The starting design was a nanobody that sat against its target, a DUF4440 domain-containing protein, with all three CDR loops engaged. Every structure and outcome described here came from computation, and none from measurement.

The target sequence was: MNAGEAPRHAALERHGERVRRLAAGDLAGLADLLDDDLVYVHSTGLVQGKAEVIGFFTQTLHVLDLRTRIAHFTVGSDMACVGLFQRMHAQLQTDPPRELCTYSYVSETWCLCGGDWRLRHFQSTALSKEAAQL

The starting binder sequence was: QVQLVESGGGLVQAGGSLRLSCAASGFTDVILEMAWYRQAPGKEREWVAAITDAGGFTRYADSVKGRFTISRDNAKNTVYLQMNSLKPEDTAVYYCNVLAIGSNNKLKEYWGQGTQVTVSA

A model of the two together, with the target as the first chain:
């Protein structure tokens, strides 16, 4: 028992695991959080499904660090939306690798399917560093 | 067809300024980053400055910080390099570089033809 702490909603716990697994390079574990019908919209406007986004983080962009601040959380019986500011520090897999840092507002849609919360939609809109306050 | 069209090079005296431009056209892939490189006679090509597509994050080589400014016009897919307080050591061919990503997650690099910058003492 953890004094003074209540369990988080499962979708918020899954959101936390998305951040943790991606920042740790645990892409197999990240894939376990993704719905098969995922639509993932990168801050650049690139739109991908589940297989493509896992490939992107495997072969194209290695995440080094994620910082986040949740701004909104809305939950229904089988859907939950998490709105957050995100700073991503990463390396593009060029030769030599190139570092980059992006700031965005992210909207995540989590769906409860078969007893598991999985990410169904990911939308990222680019922000200035100042607007993200991270 | 993808094209990178560079302009703005030339001969200038030390202490002077030049503004390089690189217009990118024909891209169907998503552009991730635009950059300037340079190559002096007898040396390896070296990175000078870069700007990301999203958010406009800029980075500079130490040798040009405070003197050079990279900027981008996203509506025109054009990147600029404002070069101030030029030194003879800045003499080089300057190359525009665009990094894009295709449908299969493959990174593609595109290079301009280069434009000569010559800084006389």

Residues were numbered sequentially along each chain, not by an antibody scheme. CDR1 lay against target T44, L46 and L92, CDR2 met the target strand carrying E99 and C101, and CDR3 reached the target helix bearing F56 and T60. Binder E33, Y37, N97 and E109 made polar contacts with target R98.

The first trial was L107->P/E109->D in CDR3, where L107 had rested on target T60 and E109 had formed a salt bridge with target R98. The predicted effect on binding was severely detrimental. No reliable pose emerged. Proline may have distorted the loop, but the replacements were not separated here.

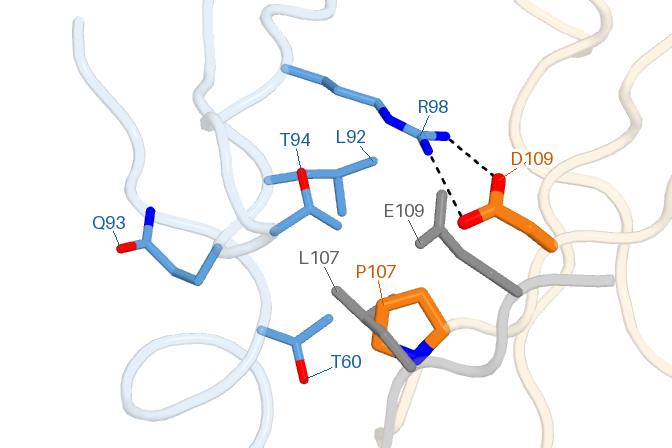
L107->P/E109->D is shown near target T60, T94 and R98, with old side chains gray, new ones orange and target residues blue. In every panel, a dashed line is a polar contact in that particular model; the text goes by what most predictions agree on, which may be fewer bonds.

L99->Y altered a CDR3 leucine that had touched target L92, T94 and R98. The variant was predicted to bind on par with the running best, and leucine stayed. Tyrosine kept T94 and R98 but left L92, while binder T52 gained target L100 and binder I101 lost target L46, changes that perhaps offset one another.

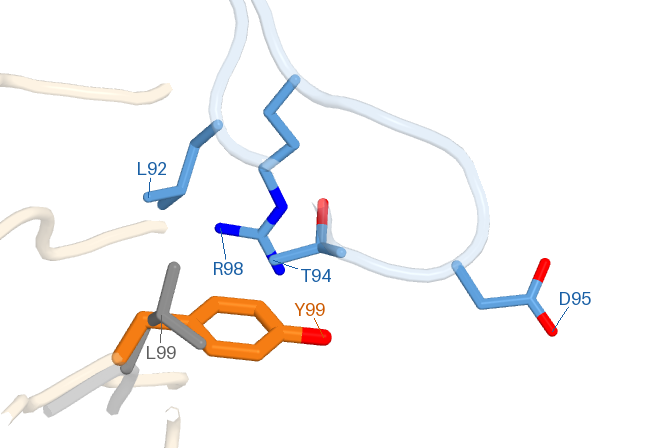
L99->Y is shown with target L92, T94, D95 and R98.

In CDR2, T52->N replaced a threonine that had grazed target L100. With it, predicted affinity rose, and the variant became the running best. Asparagine only brushed target C101 and T102, and binder L99 lost target L92. An amide might suit the strand's backbone, but these light contacts did not explain the gain.

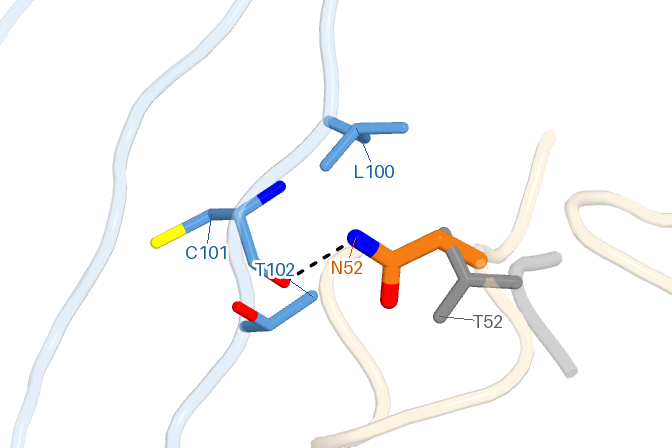
T52->N is shown beside target L100, C101 and T102.

G55->I/N97->I changed a CDR2 glycine at the edge of target L127 and S128 and a CDR3 asparagine hydrogen-bonded to target R98. The computed verdict was a heavy loss. The binder could not be placed with confidence, and either crowding at position 55 or removal of a polar partner for the arginine could have been responsible.

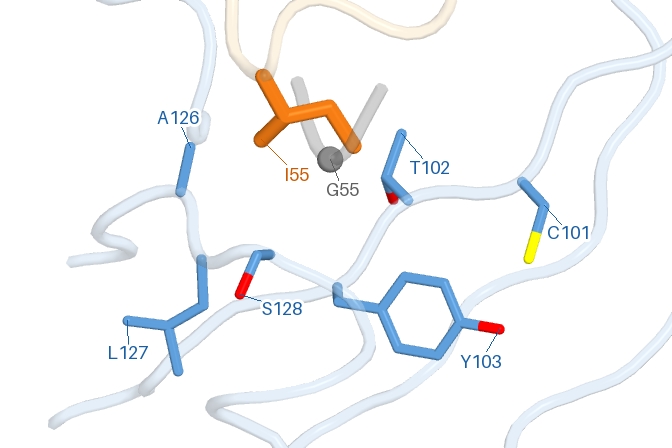
G55->I is shown with target Y103, A126, L127 and S128.

D53->S replaced a CDR2 aspartate that had no consistent target contact. Its predicted effect was favorable, and it was carried forward. Serine lightly touched target T44, while binder A54 settled on T44 and binder L107 on target Q93. Shedding an unpaired charge may have eased the loop's approach.

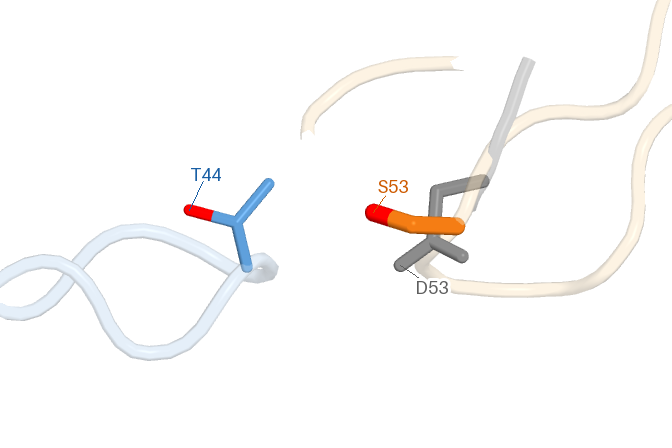
D53->S is shown near target T44.

G56->S added a side chain at another CDR2 position without a steady partner. The binder was predicted to be tighter than the running best and succeeded it. Serine skimmed target C101, Y103, L127 and S128. Binder F57 gained target E99 and L100, and binder R59 packed against E99, although the recent A54 and L107 contacts lapsed. Being less flexible than glycine, serine may have steadied its neighbors along the strand.

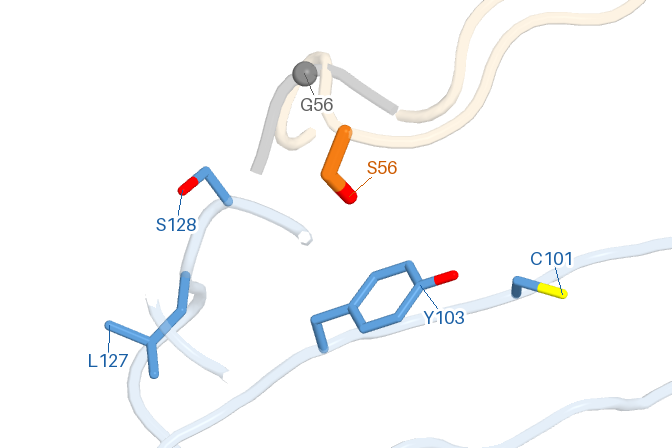
G56->S is shown among target C101, Y103, L127 and S128.

F57->H exchanged the ring that lay across target E99, L100 and C101. With histidine, predicted affinity fell. The new ring kept L100 and C101 and hydrogen-bonded to the C101 backbone, but lost E99, suggesting that broad nonpolar coverage mattered more here than an added polar bond.

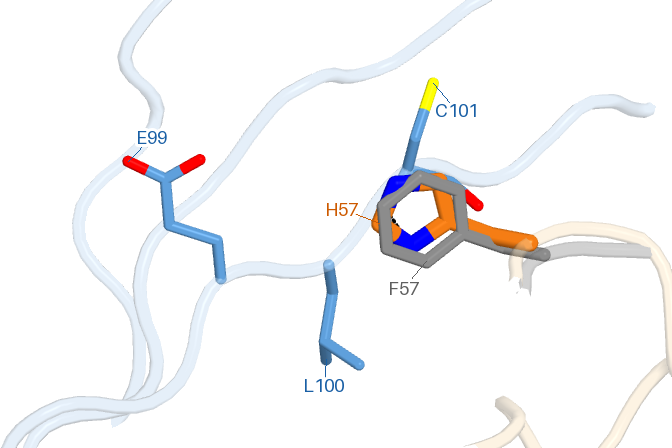
F57->H is shown against target E99, L100 and C101.

E33->R/L107->F/E109->L replaced the glutamates paired with target R98 and the leucine on target T60. The computation returned a large loss, with no dependable pose. Removing both acids and setting a positive charge near the arginine offered a plausible cause, though the phenylalanine could also have contributed.

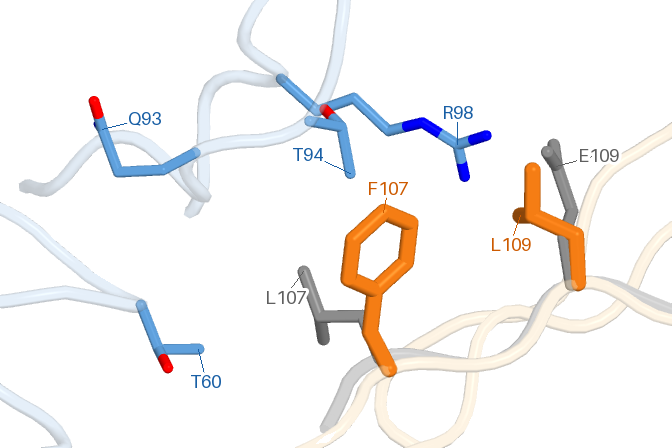
L107->F/E109->L is laid onto the earlier design's pose, beside target T60, Q93, T94 and R98.

Next came S53->F/N105->Y. Binder S53 had grazed target T44, while N105 in CDR3 had leaned on target F56 and hydrogen-bonded to target Q48, the E52 backbone and, through its own backbone, T60. The predicted effect was detrimental. Phenylalanine reached target S43, T44 and T102, and binder L107 gained target L92 and Q93. Tyrosine packed against E52 but retained only the T60 hydrogen bond. The lost polar contacts may have outweighed the added packing, although neither replacement was tested alone.

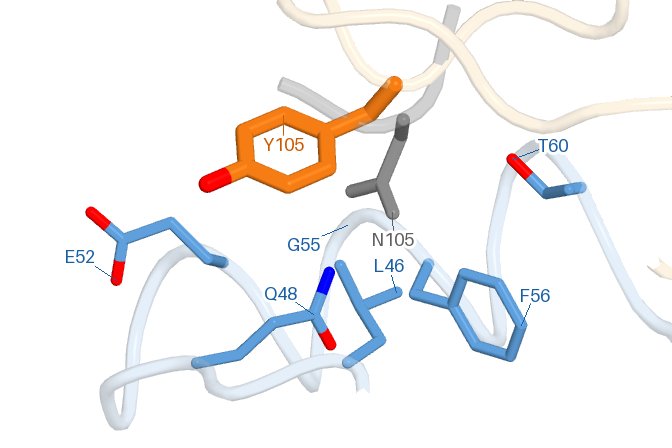
N105->Y is shown with target Q48, E52, F56 and T60.

V30->P/F57->W changed a CDR1 valine on target T44 and L46 and the phenylalanine on target E99, L100 and C101. Binding was predicted to be tighter, and both replacements were kept. Proline held only L46, tryptophan covered the same strand residues as before, and binder S56 and L107 gained packing on target S128 and Q93, respectively. A broader ring, a stiffer CDR1 or both might have helped.

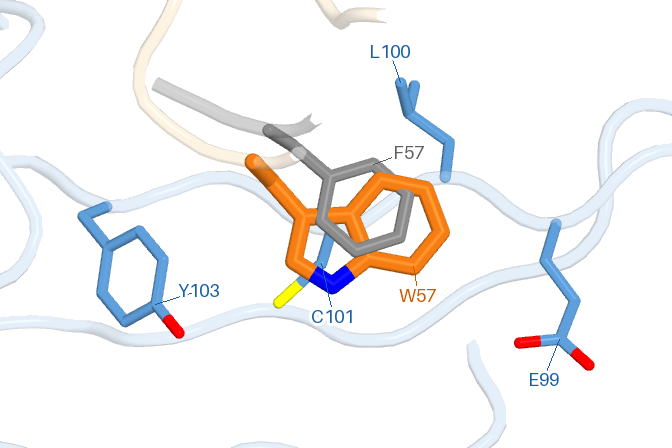
F57->W is shown against target E99, L100, C101 and Y103.

S56->N enlarged the serine that now rested on target S128. With it, the modelled affinity dropped. Asparagine packed against target L127 and hydrogen-bonded to its backbone, and binder W57 gained target Y103, so the contacts gave no clear reason for the decline.

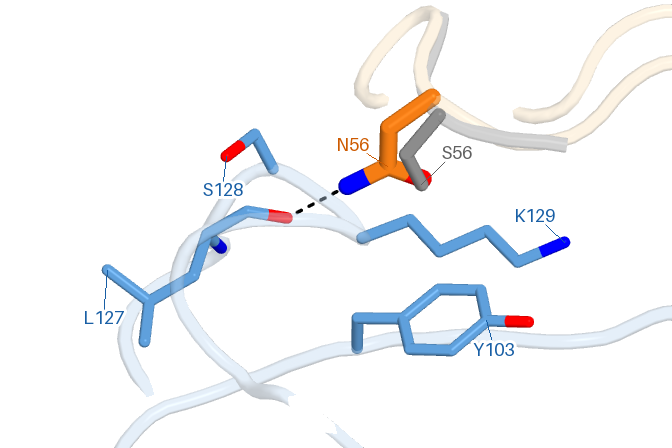
S56->N is shown with target Y103, L127, S128 and K129.

R59->N/L99->V/I101->V shortened three binder side chains. R59 had by then only brushed target E99, L99 had touched target L92, T94 and R98, and I101 had touched target L46, F56 and T60. The computed verdict was a gain, and all three entered the running best. N59 remained marginal, V99 gave up R98 and V101 gave up L46, while binder L32, E33 and L107 gained target L92, L100 and T94, respectively. Together, the smaller residues may have let their neighbors seat more closely.

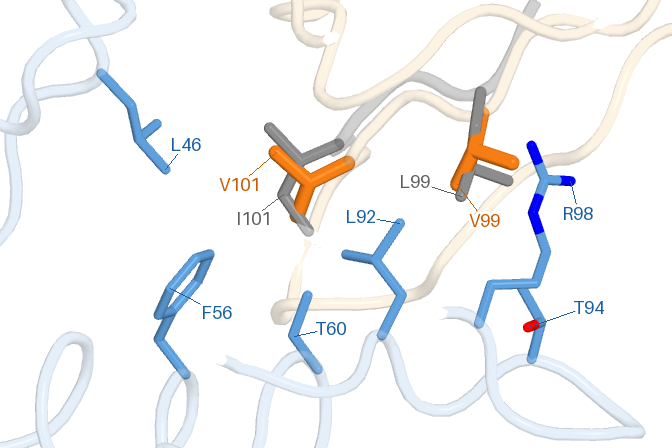
L99->V/I101->V is shown with target L46, F56, T60, L92, T94 and R98.

E109->D, now alone, shortened the glutamate that lay on target T94 and paired with target R98. Its predicted effect was neutral, and glutamate stayed. Aspartate scarcely reached R98, so this salt bridge seemed dispensable, perhaps because binder E33 still supplied a countercharge. That cast suspicion on proline in the first trial, although the surrounding sequence had since changed.

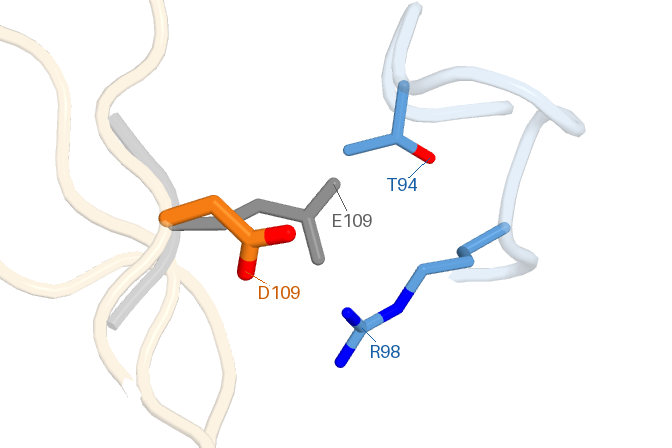
E109->D is shown near target T94 and R98.

In P30->R/S56->T/L107->W, the proline had touched target L46, the serine had met target S128 and by now hydrogen-bonded to the L127 backbone, and the leucine had spanned target T60, L92, Q93 and T94. The variant was predicted to be looser than the running best. Arginine added target T44 and G45, threonine added packing on L127, and tryptophan lost L92. Binder S103 and N105 gained hydrogen bonds, but binder V99 lost target T94 and binder V101 lost target F56. The bulky ring may have displaced CDR3, though no replacement was isolated.

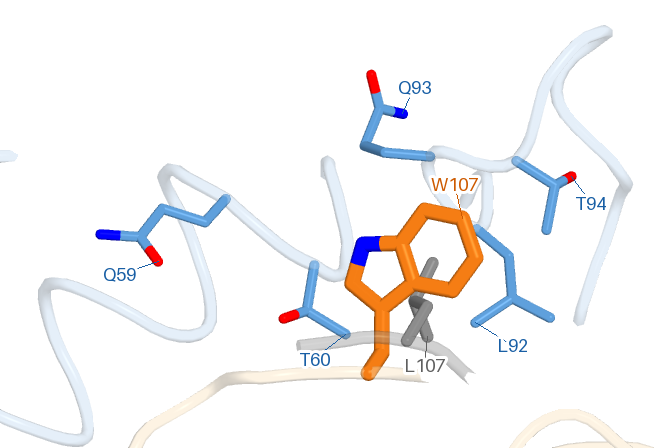
L107->W is shown among target Q59, T60, L92, Q93 and T94.

S56->R replaced the same serine beside target L127 and S128. With arginine, predicted affinity fell sharply. It lay against both residues but lost the hydrogen bond to the L127 backbone, while binder N104 and N105 picked up target Q59. A long cation probably fitted poorly here, with target K129 nearby.

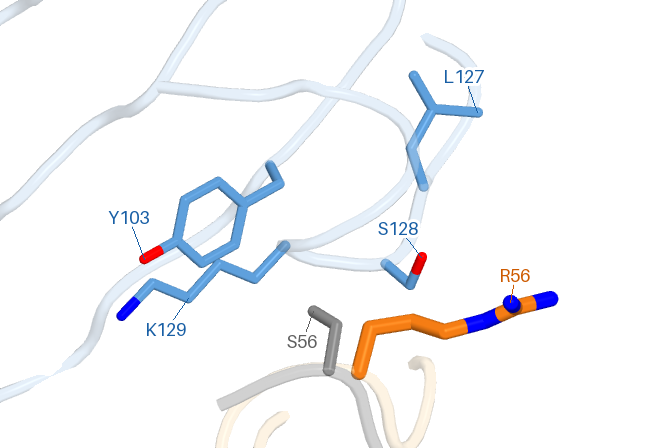
S56->R is shown with target Y103, L127, S128 and K129.

I31->V trimmed a CDR1 residue in faint contact with target T44. The computed verdict was neutral, and isoleucine was retained. Valine's contact was just as faint, as might be expected at a peripheral position.

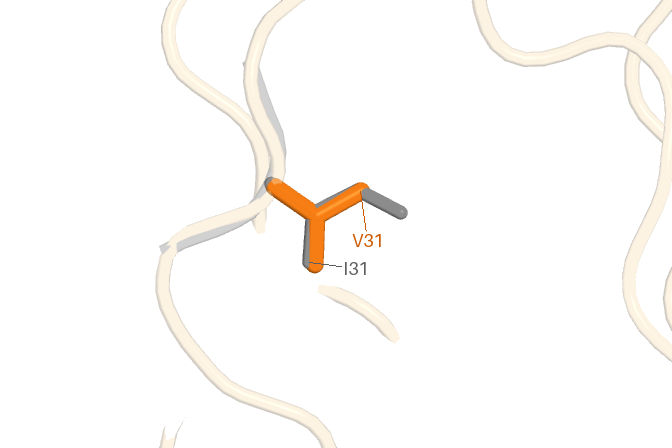
I31->V is shown with no target residue close enough to be drawn.

V99->I extended the CDR3 valine on target L92 and T94. The predicted effect on binding was negligible, and valine remained. Isoleucine also reached target R98, while binder N105 gained target Q59 and binder E109 lost target T94. As with tyrosine earlier, the position appeared tolerant of different hydrophobic shapes.

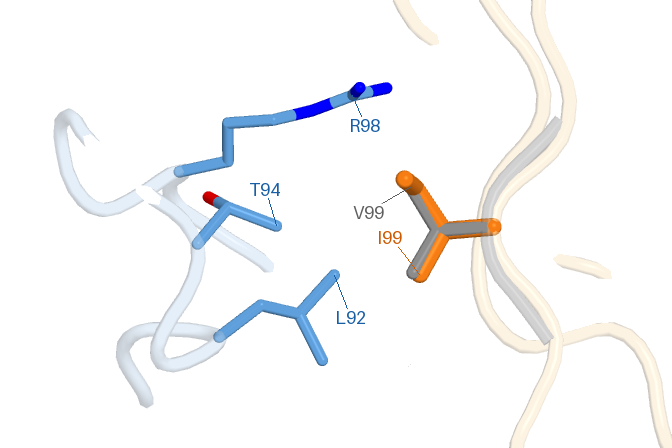
V99->I is shown with target L92, T94 and R98.

The best design overall carried V30->P/T52->N/D53->S/G56->S/F57->W/R59->N/L99->V/I101->V. Its interface was modelled with confidence, and it was predicted to bind far better than the start.

Its sequence was: QVQLVESGGGLVQAGGSLRLSCAASGFTDPILEMAWYRQAPGKEREWVAAINSAGSWTNYADSVKGRFTISRDNAKNTVYLQMNSLKPEDTAVYYCNVVAVGSNNKLKEYWGQGTQVTVSA

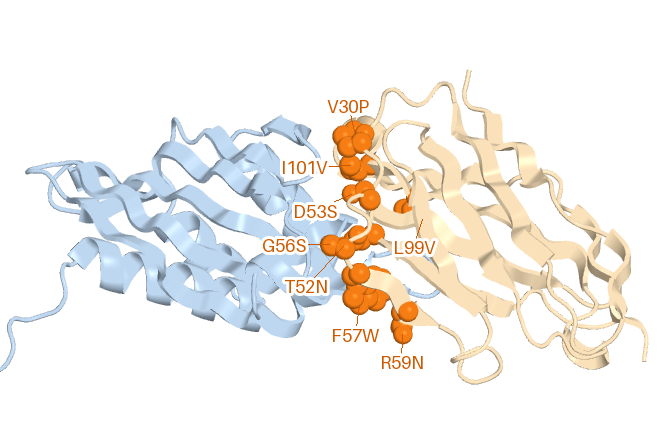
The final complex is shown with the target pale blue, the binder pale orange and side chains that differ from the start as orange spheres.

Taken together, the predictions favored a CDR2 fitted along the target strand from E99 to C101, with a large aromatic at binder position 57, an asparagine at 52 that ultimately hydrogen-bonded to the target C101 backbone, and small, uncharged serines at 53 and 56. In CDR3 they favored modest aliphatic residues at 99, 101 and 107, covering target F56, T60 and L92 to T94, with binder N105 supplying hydrogen bonds to target Q48 and the adjacent helix. Target R98 appeared to want acidic and polar partners, provided by binder E33, N97 and E109, of which the last could be shortened without evident cost. The predictions disfavored histidine at binder position 57 and side chains larger than serine at 56, especially arginine. On the weaker evidence of combined replacements, they also argued against proline or bulky rings at 107, tyrosine at 105, isoleucine at 55, and hydrophobic or positive residues in place of the polar partners of target R98.